# Notebook: a nanobody against the chaperone for tail fiber formation from Marfavirus

Target, the chaperone for tail fiber formation: MSQDIINALKVRVFDLSEVVQASQDRIKELEAVLGELVQILPVKAKEDGSYELAAIVEAAKSVVLAGDAEDEAEAEAEVEG

Starting nanobody, numbered sequentially along its chain: EVQLLESGGGLVQPGGSLRLSCAASGRTDGILAMAWFRQAPGKERELVSEISSRGTTTYADSVKGRFTISRDNSKNTLYLQMNSLKPEDTAVYYCNAILSELNQLRTYWGQGTLVTVSS

The structures and binding effects below are all model predictions, and experiments could show something different.

## Isoleucine in place of Leu32, arginine in place of Ser52

The mutant with isoleucine in place of Leu32 and arginine in place of Ser52 probably binds far less strongly than the parent sequence, which was kept. In the parent, Leu32 in CDR1 rested against the target's Glu31 and Ala32, while Ser52 in CDR2 only grazed Glu36. The model could not place the mutant reliably. An arginine near Glu36 might have been expected to help, so the contacts do not explain the result, and the two mutations were not separated.

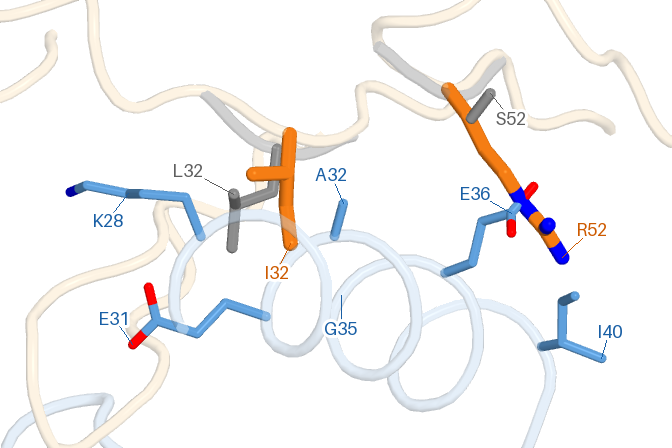
Leu32 to isoleucine and Ser52 to arginine, old side chains in gray and new ones in orange, laid onto the earlier design's pose beside target residues in blue, including Glu31, Ala32 and Glu36. Each close-up shows one of several predicted models, with close polar atoms joined by dashes; the description keeps to bonds found in a majority of the models.

## Phenylalanine in place of Tyr59, tyrosine in place of Ile98

Against the target, the mutant with phenylalanine in place of Tyr59 and tyrosine in place of Ile98 was predicted to perform far worse than the parent sequence, which stayed. Tyr59 in CDR2 had no steady contact to lose. Ile98 in CDR3 was well buried, touching the target's Gly35, Val38, Gln39 and Tyr51. The mutant's pose was unreliable. A plausible reason is that tyrosine, larger and more polar, suits that snug site poorly, though the Tyr59 mutation was not tested alone.

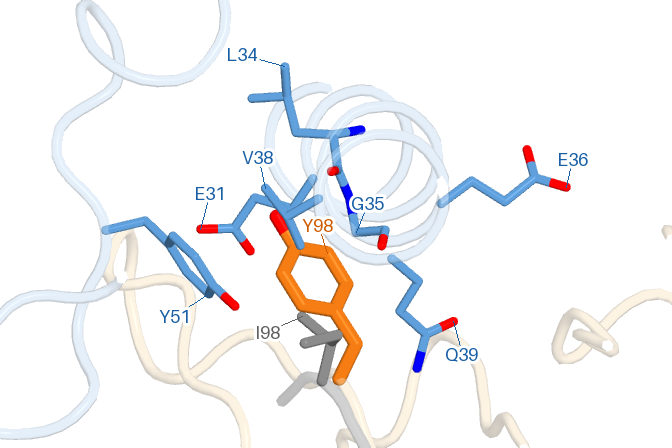
Ile98 to tyrosine, laid onto the earlier design's pose, with target residues including Gly35, Val38, Gln39 and Tyr51.

## Arginine in place of Leu32, aspartate in place of Ser53

Our model estimated that arginine in place of Leu32, together with aspartate in place of Ser53, boosted binding. Both mutations were carried into the parent sequence. Leu32 had only touched the target's Glu31 and Ala32. Arg32 kept those neighbors, reached Lys28 as well, and formed a salt bridge with Glu31. Asp53 in CDR2 made only marginal contact with Lys28 and Ala32, and the binder's Ala33 now rested on Gly35. The new opposite-charge pair probably accounts for much of the gain, but the share due to Asp53 is unknown.

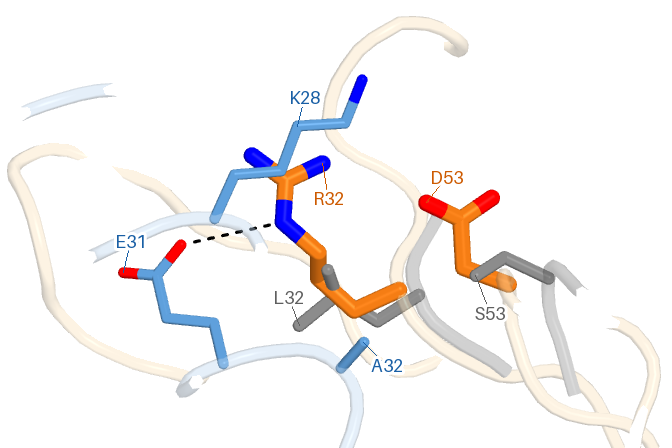
Leu32 to arginine and Ser53 to aspartate, with the target's Lys28, Glu31 and Ala32.

## Glycine in place of Glu50, tryptophan in place of Arg54

Relative to the parent sequence, glycine in place of Glu50 and tryptophan in place of Arg54 make the modelled interaction with the target stronger, and both were carried forward. Glu50 in CDR2 had sat against the target's Glu36, two negative charges side by side. Gly50 touches nothing steadily, so that clash of charge is gone. Arg54, previously without a steady contact, became a tryptophan lying against Glu29 and Ala32. The binder's Thr58 also gained a hydrogen bond to Glu36. Relief of the repulsion and the added contact surface could each have contributed; the pair was not split.

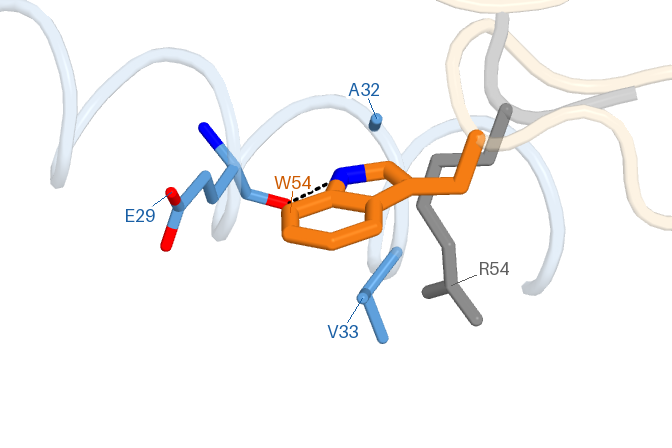
Arg54 to tryptophan, with the target's Glu29, Ala32 and Val33.

## Histidine in place of Arg32, methionine in place of Thr107

Here's the takeaway for histidine in place of Arg32 with methionine in place of Thr107: predicted binding deteriorates sharply, so neither was kept. Arg32 had paired its charge with the target's Glu31 and touched Lys28. Thr107 in CDR3 lay on Gly49 and Tyr51, with its backbone hydrogen-bonded to the backbone of Gly49. No trustworthy pose emerged for the mutant. Histidine is shorter than arginine and often uncharged, so a weaker pairing with Glu31 is one likely cause, but the bulkier methionine may matter too.

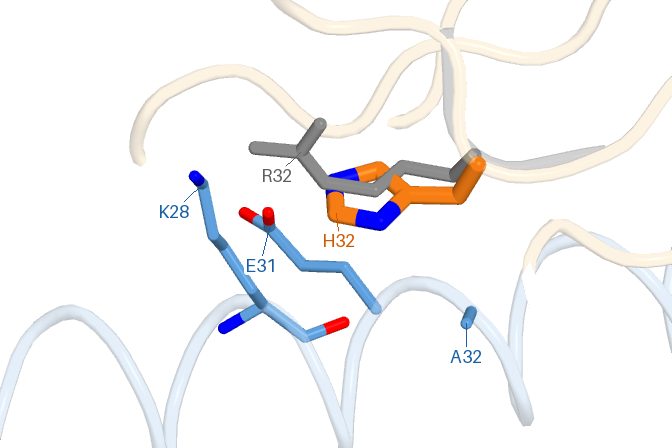
Arg32 to histidine, laid onto the earlier design's pose, with the target's Lys28, Glu31 and Ala32.

## Tyrosine in place of Arg32, threonine in place of Met34

Affinity annotation (tyrosine in place of Arg32, threonine in place of Met34): a large predicted decline from the parent sequence, which was retained. Tyrosine carries no positive charge to answer the target's Glu31, which probably hurt. Met34 in CDR1 had only skimmed Gln39, so its contacts suggest a smaller role, though they cannot rule one out. The model again gave no dependable placement.

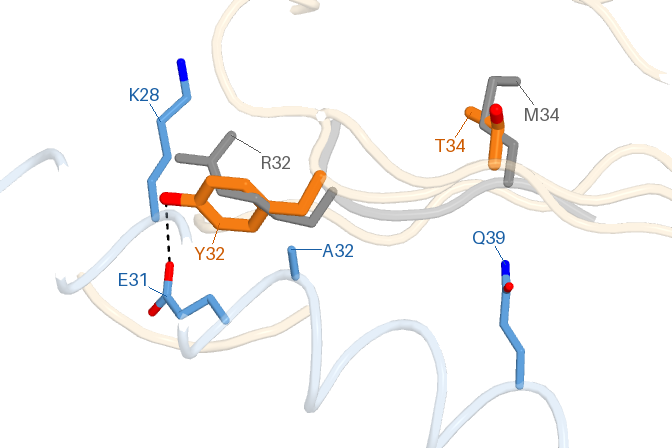
Arg32 to tyrosine and Met34 to threonine, with the target's Lys28, Glu31, Ala32 and Gln39.

## Leucine in place of Arg32, isoleucine in place of Thr56

The mutant with leucine in place of Arg32 and isoleucine in place of Thr56 probably binds far less strongly than the parent sequence, and it was dropped. Thr56 in CDR2 had made a hydrogen bond to the target's Glu36, and Arg32 a salt bridge to Glu31. Neither replacement side chain can form such an interaction, since both are pure hydrocarbon. That double loss fits the outcome, although the mutant's pose was too uncertain to show new contacts.

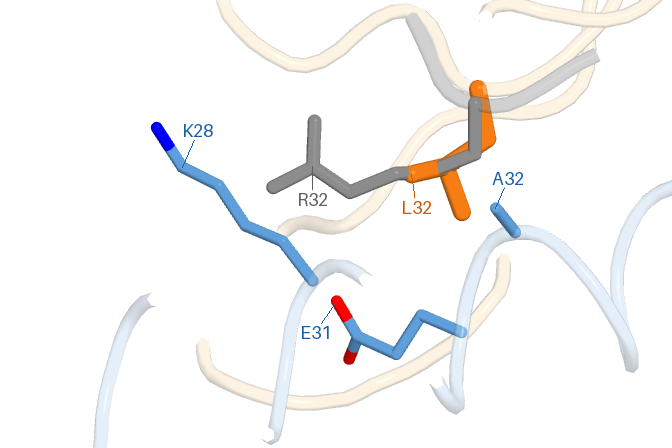
Arg32 to leucine, with the target's Lys28, Glu31 and Ala32.

## Leucine in place of Arg32, arginine in place of Trp54

Against the target, the mutant with leucine in place of Arg32 and arginine in place of Trp54 was predicted to perform far worse than the parent sequence, which remained in place. Here the new contacts could be read. Leu32 still touched the target's Glu31 and Ala32 but had no salt bridge. Arg54 gave up its packing on Glu29 and Ala32 and paired with Glu36 instead. Ser52 gained a hydrogen bond to Glu36, while Ala33 lost Gly35, and Ala35 and Phe37 both lost Gln39. The new charge pair apparently did not make up for these losses.

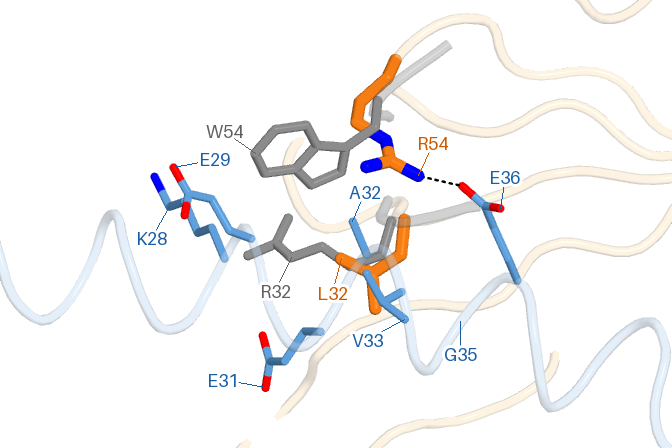
Arg32 to leucine and Trp54 to arginine, with target residues including Glu29, Glu31, Ala32 and Glu36.

## Tyrosine in place of Arg32, valine in place of Ile98

Our model estimated that tyrosine in place of Arg32 and valine in place of Ile98 greatly diminished binding. The parent sequence was unchanged. Ile98 had been resting against the target's Gly35, Val38 and Gln39. Valine is also apolar but smaller, so it may fill that space less well, while tyrosine again removes the charge facing Glu31. The mutant had no reliable pose, and the two effects cannot be told apart.

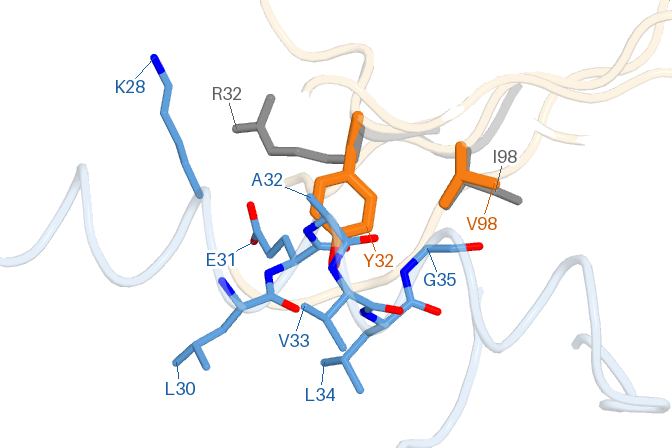
Arg32 to tyrosine and Ile98 to valine, laid onto the earlier design's pose, with target residues including Lys28, Glu31, Ala32 and Gly35.

## Asparagine in place of Leu105, proline in place of Arg106

Relative to the parent sequence, asparagine in place of Leu105 and proline in place of Arg106 make the predicted interaction with the target much weaker, and both were discarded. Leu105 in CDR3 had lain on the target's Glu31 and Leu34, its backbone hydrogen-bonded to that of Tyr51. Arg106 had hydrogen-bonded to the backbone of Asp48 and covered Gly49 and Ser50. The mutant could not be placed with confidence. Polar asparagine is probably a poor partner for Leu34, and proline cannot replace arginine's hydrogen bond.

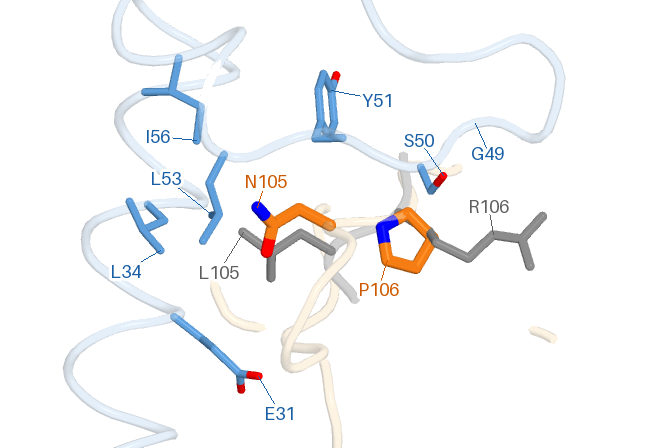
Leu105 to asparagine and Arg106 to proline, laid onto the earlier design's pose, with target residues including Glu31, Leu34, Gly49, Ser50 and Tyr51.

## Methionine in place of Trp54, isoleucine in place of Arg106

Here's the takeaway for methionine in place of Trp54 with isoleucine in place of Arg106: predicted binding holds steady, and the parent sequence was kept. Met54 moved from the target's Glu29 and Ala32 to Ala32 and Val33. Ile106 still covered Gly49 and Ser50 but lost the hydrogen bond to the backbone of Asp48. Retained apolar contact may have offset that loss, which suggests that the bond is not indispensable.

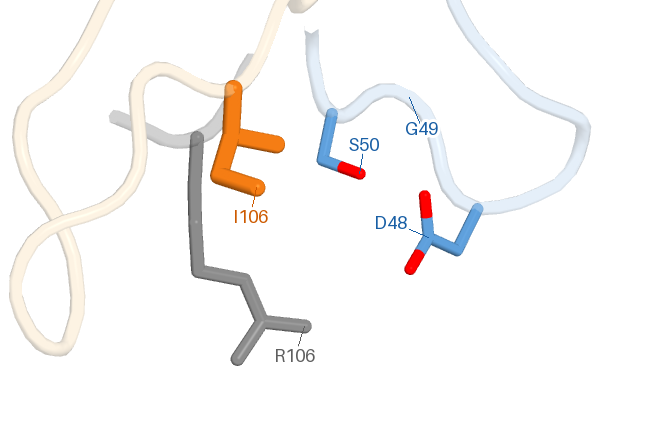
Arg106 to isoleucine, with the target's Asp48, Gly49 and Ser50.

## Aspartate in place of Arg32, threonine in place of Ser52

Affinity annotation (aspartate in place of Arg32, threonine in place of Ser52): a large predicted decline from the parent sequence, which stood. Aspartate reverses the charge at position 32, setting a negative side chain near the target's negative Glu31, where repulsion is the likely problem. Ser52, by now resting on Glu36, became slightly larger. Its part is unresolved, as the model found no steady pose.

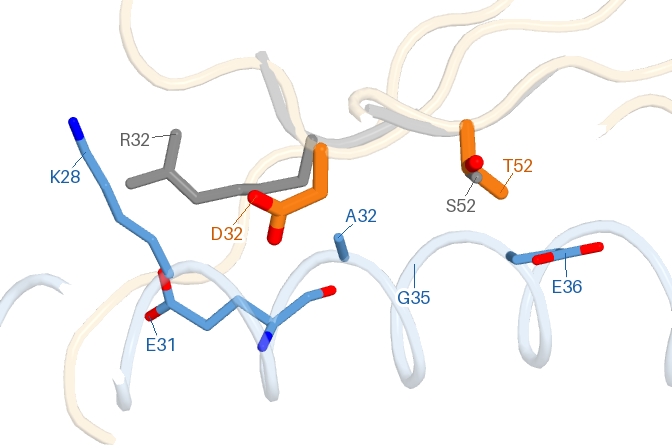
Arg32 to aspartate and Ser52 to threonine, laid onto the earlier design's pose, with target residues including Lys28, Glu31, Ala32 and Glu36.

## Proline in place of Arg32, threonine in place of Ser52

The mutant with proline in place of Arg32 and threonine in place of Ser52 probably binds far less strongly than the parent sequence, so both mutations were left out. Proline is uncharged and cannot keep the salt bridge to the target's Glu31, a likely contributor. The same threonine at position 52 was present as in the preceding mutant, so its own effect stays hidden, and the pose was once more unreliable.

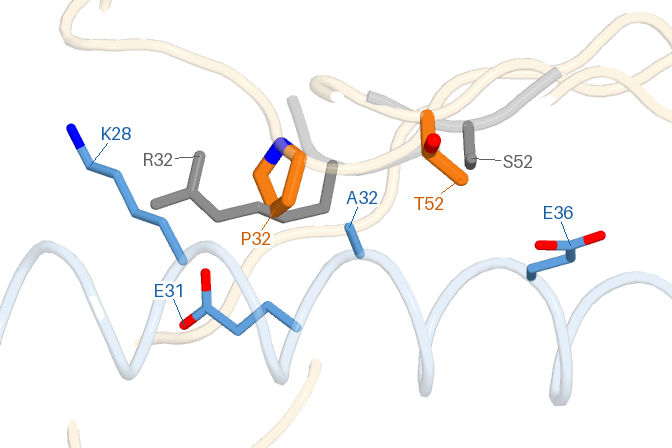
Arg32 to proline and Ser52 to threonine, with the target's Lys28, Glu31, Ala32 and Glu36.

## Serine in place of Thr58, tryptophan in place of Asn96

Against the target, the mutant with serine in place of Thr58 and tryptophan in place of Asn96 was predicted to perform far worse than the parent sequence, which was retained. Thr58 had hydrogen-bonded to the target's Glu36 and touched Ile40; Asn96 in CDR3 had hydrogen-bonded to Gln39. Serine keeps the hydroxyl group, whereas tryptophan is far bulkier than asparagine. Crowding at position 96 is therefore the likelier trouble, though no dependable pose confirmed it.

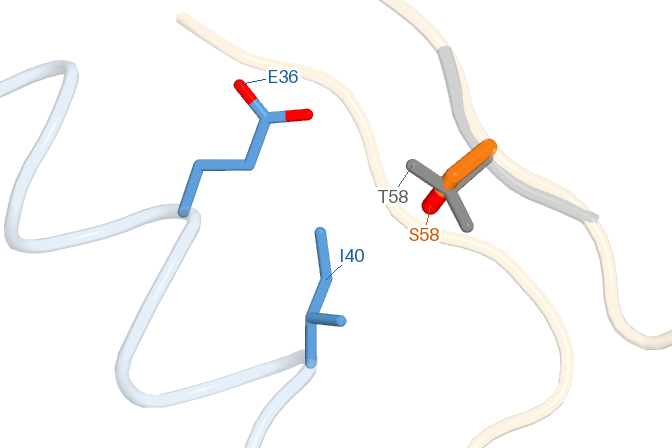
Thr58 to serine, laid onto the earlier design's pose, with the target's Glu36 and Ile40.

## Tyrosine in place of Arg32, asparagine in place of Arg106

Our model estimated that tyrosine in place of Arg32 and asparagine in place of Arg106 greatly diminished binding, and neither was adopted. The pair removed two positive charges, one facing the target's Glu31 and one near Asp48. Since isoleucine at 106 had been tolerated alongside Met54, the loss at position 32 may weigh more. The uncertain pose leaves this open.

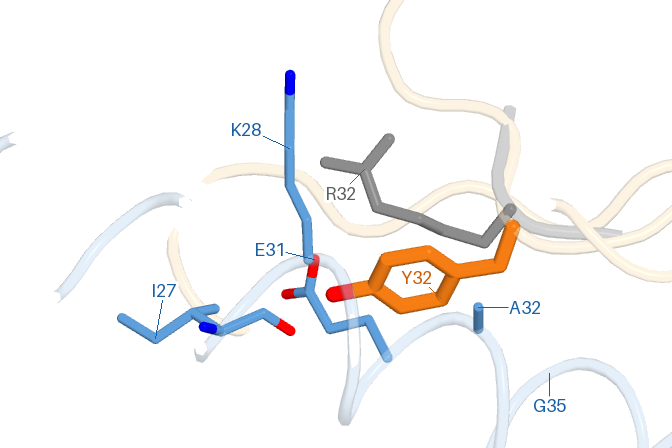
Arg32 to tyrosine, laid onto the earlier design's pose, with target residues including Lys28, Glu31 and Ala32.

## Isoleucine in place of Trp54, serine in place of Leu102

Relative to the parent sequence, isoleucine in place of Trp54 and serine in place of Leu102 make the predicted interaction with the target stronger. Both were carried forward. Ile54 kept the contacts with the target's Glu29 and Ala32 despite its smaller size. Position 102 in CDR3 had no steady target contact before or after. Elsewhere, Ser52 now touched Ala32 and Gln104 touched Ser50. These extra contacts may explain the gain, but which mutation brought them is unclear.

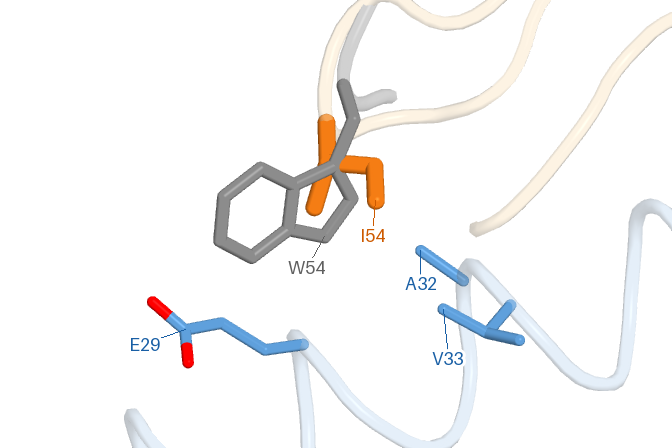
Trp54 to isoleucine, with the target's Glu29, Ala32 and Val33.

## Leucine in place of Ile54, isoleucine in place of Leu105

Here's the takeaway for leucine in place of Ile54 with isoleucine in place of Leu105: predicted binding deteriorates sharply, and the parent sequence was kept. Ile54 had lain on the target's Glu29 and Ala32, and Leu105 on Glu31 and Leu34. Both swaps preserve size and apolar character, changing only side-chain shape. The contacts do not explain so large a drop, and the model offered no firm pose to examine.

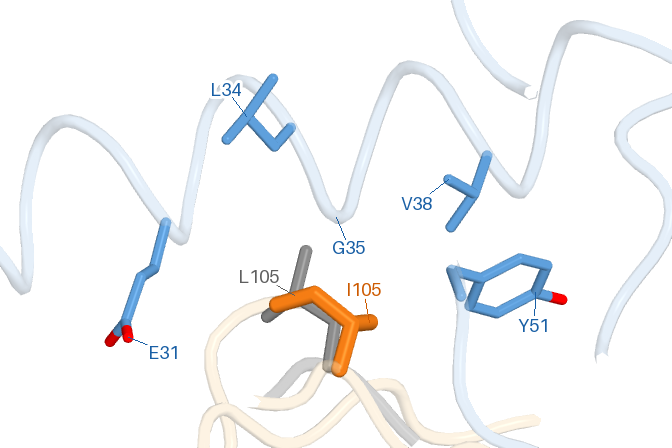
Leu105 to isoleucine, laid onto the earlier design's pose, with target residues including Glu31, Leu34, Val38 and Tyr51.

## Asparagine in place of Asp53, isoleucine in place of Thr107

Affinity annotation (asparagine in place of Asp53, isoleucine in place of Thr107): a large predicted decline from the parent sequence, which was not altered. Asp53 had made only slight contact with the target's Ala32. Thr107 lay on Gly49 and Tyr51, and its backbone bonded to that of Gly49. The larger, wholly apolar isoleucine may fit poorly there, as methionine may have done, but the pose was unreliable and Asp53 changed at the same time.

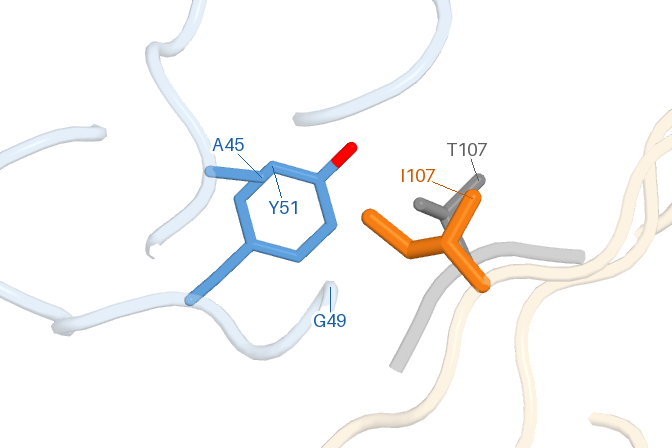
Thr107 to isoleucine, laid onto the earlier design's pose, with the target's Ala45, Gly49 and Tyr51.

## The best design

The best design carries Arg32, Gly50, Asp53, Ile54 and Ser102, and is predicted to bind far better than the starting nanobody. Confidence in its modelled interface is moderate.

Final nanobody: EVQLLESGGGLVQPGGSLRLSCAASGRTDGIRAMAWFRQAPGKERELVSGISDIGTTTYADSVKGRFTISRDNSKNTLYLQMNSLKPEDTAVYYCNAILSESNQLRTYWGQGTLVTVSS

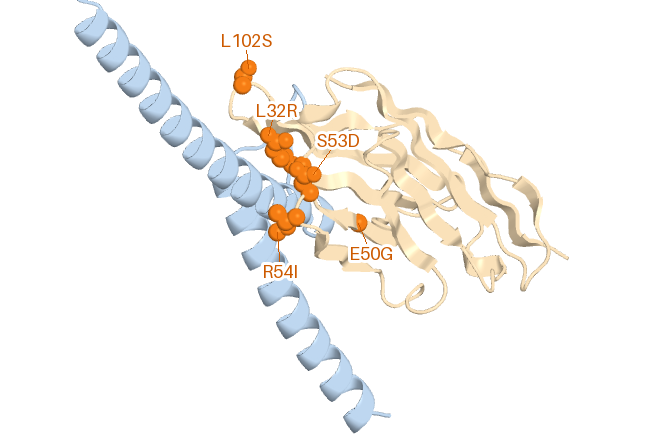
The whole final complex, with the target in pale blue, the binder in pale orange, and the side chains that differ from the start as orange spheres.

## What this target wants from a binder

The predictions favor a positive charge at position 32, facing the target's Glu31. Arginine there came with a gain, and histidine, tyrosine, leucine, aspartate and proline all came with large losses, though always beside a second mutation. Near Glu36, they favor small hydrogen-bonding residues at 56 and 58 and no negative charge at 50.

Position 54 favors an apolar side chain against Glu29 and Ala32. Tryptophan, methionine and isoleucine were all accommodated, while the arginine and leucine mutants fared badly in combination with other changes. In CDR3, Ile98 and Leu105 form the apolar center, and even close relatives at these positions accompanied large losses. Asn96 and Thr107 are also best left alone, with bulky replacements avoided. Position 106 is less strict: isoleucine held steady beside Met54, whereas proline and asparagine appeared only in mutants that did badly.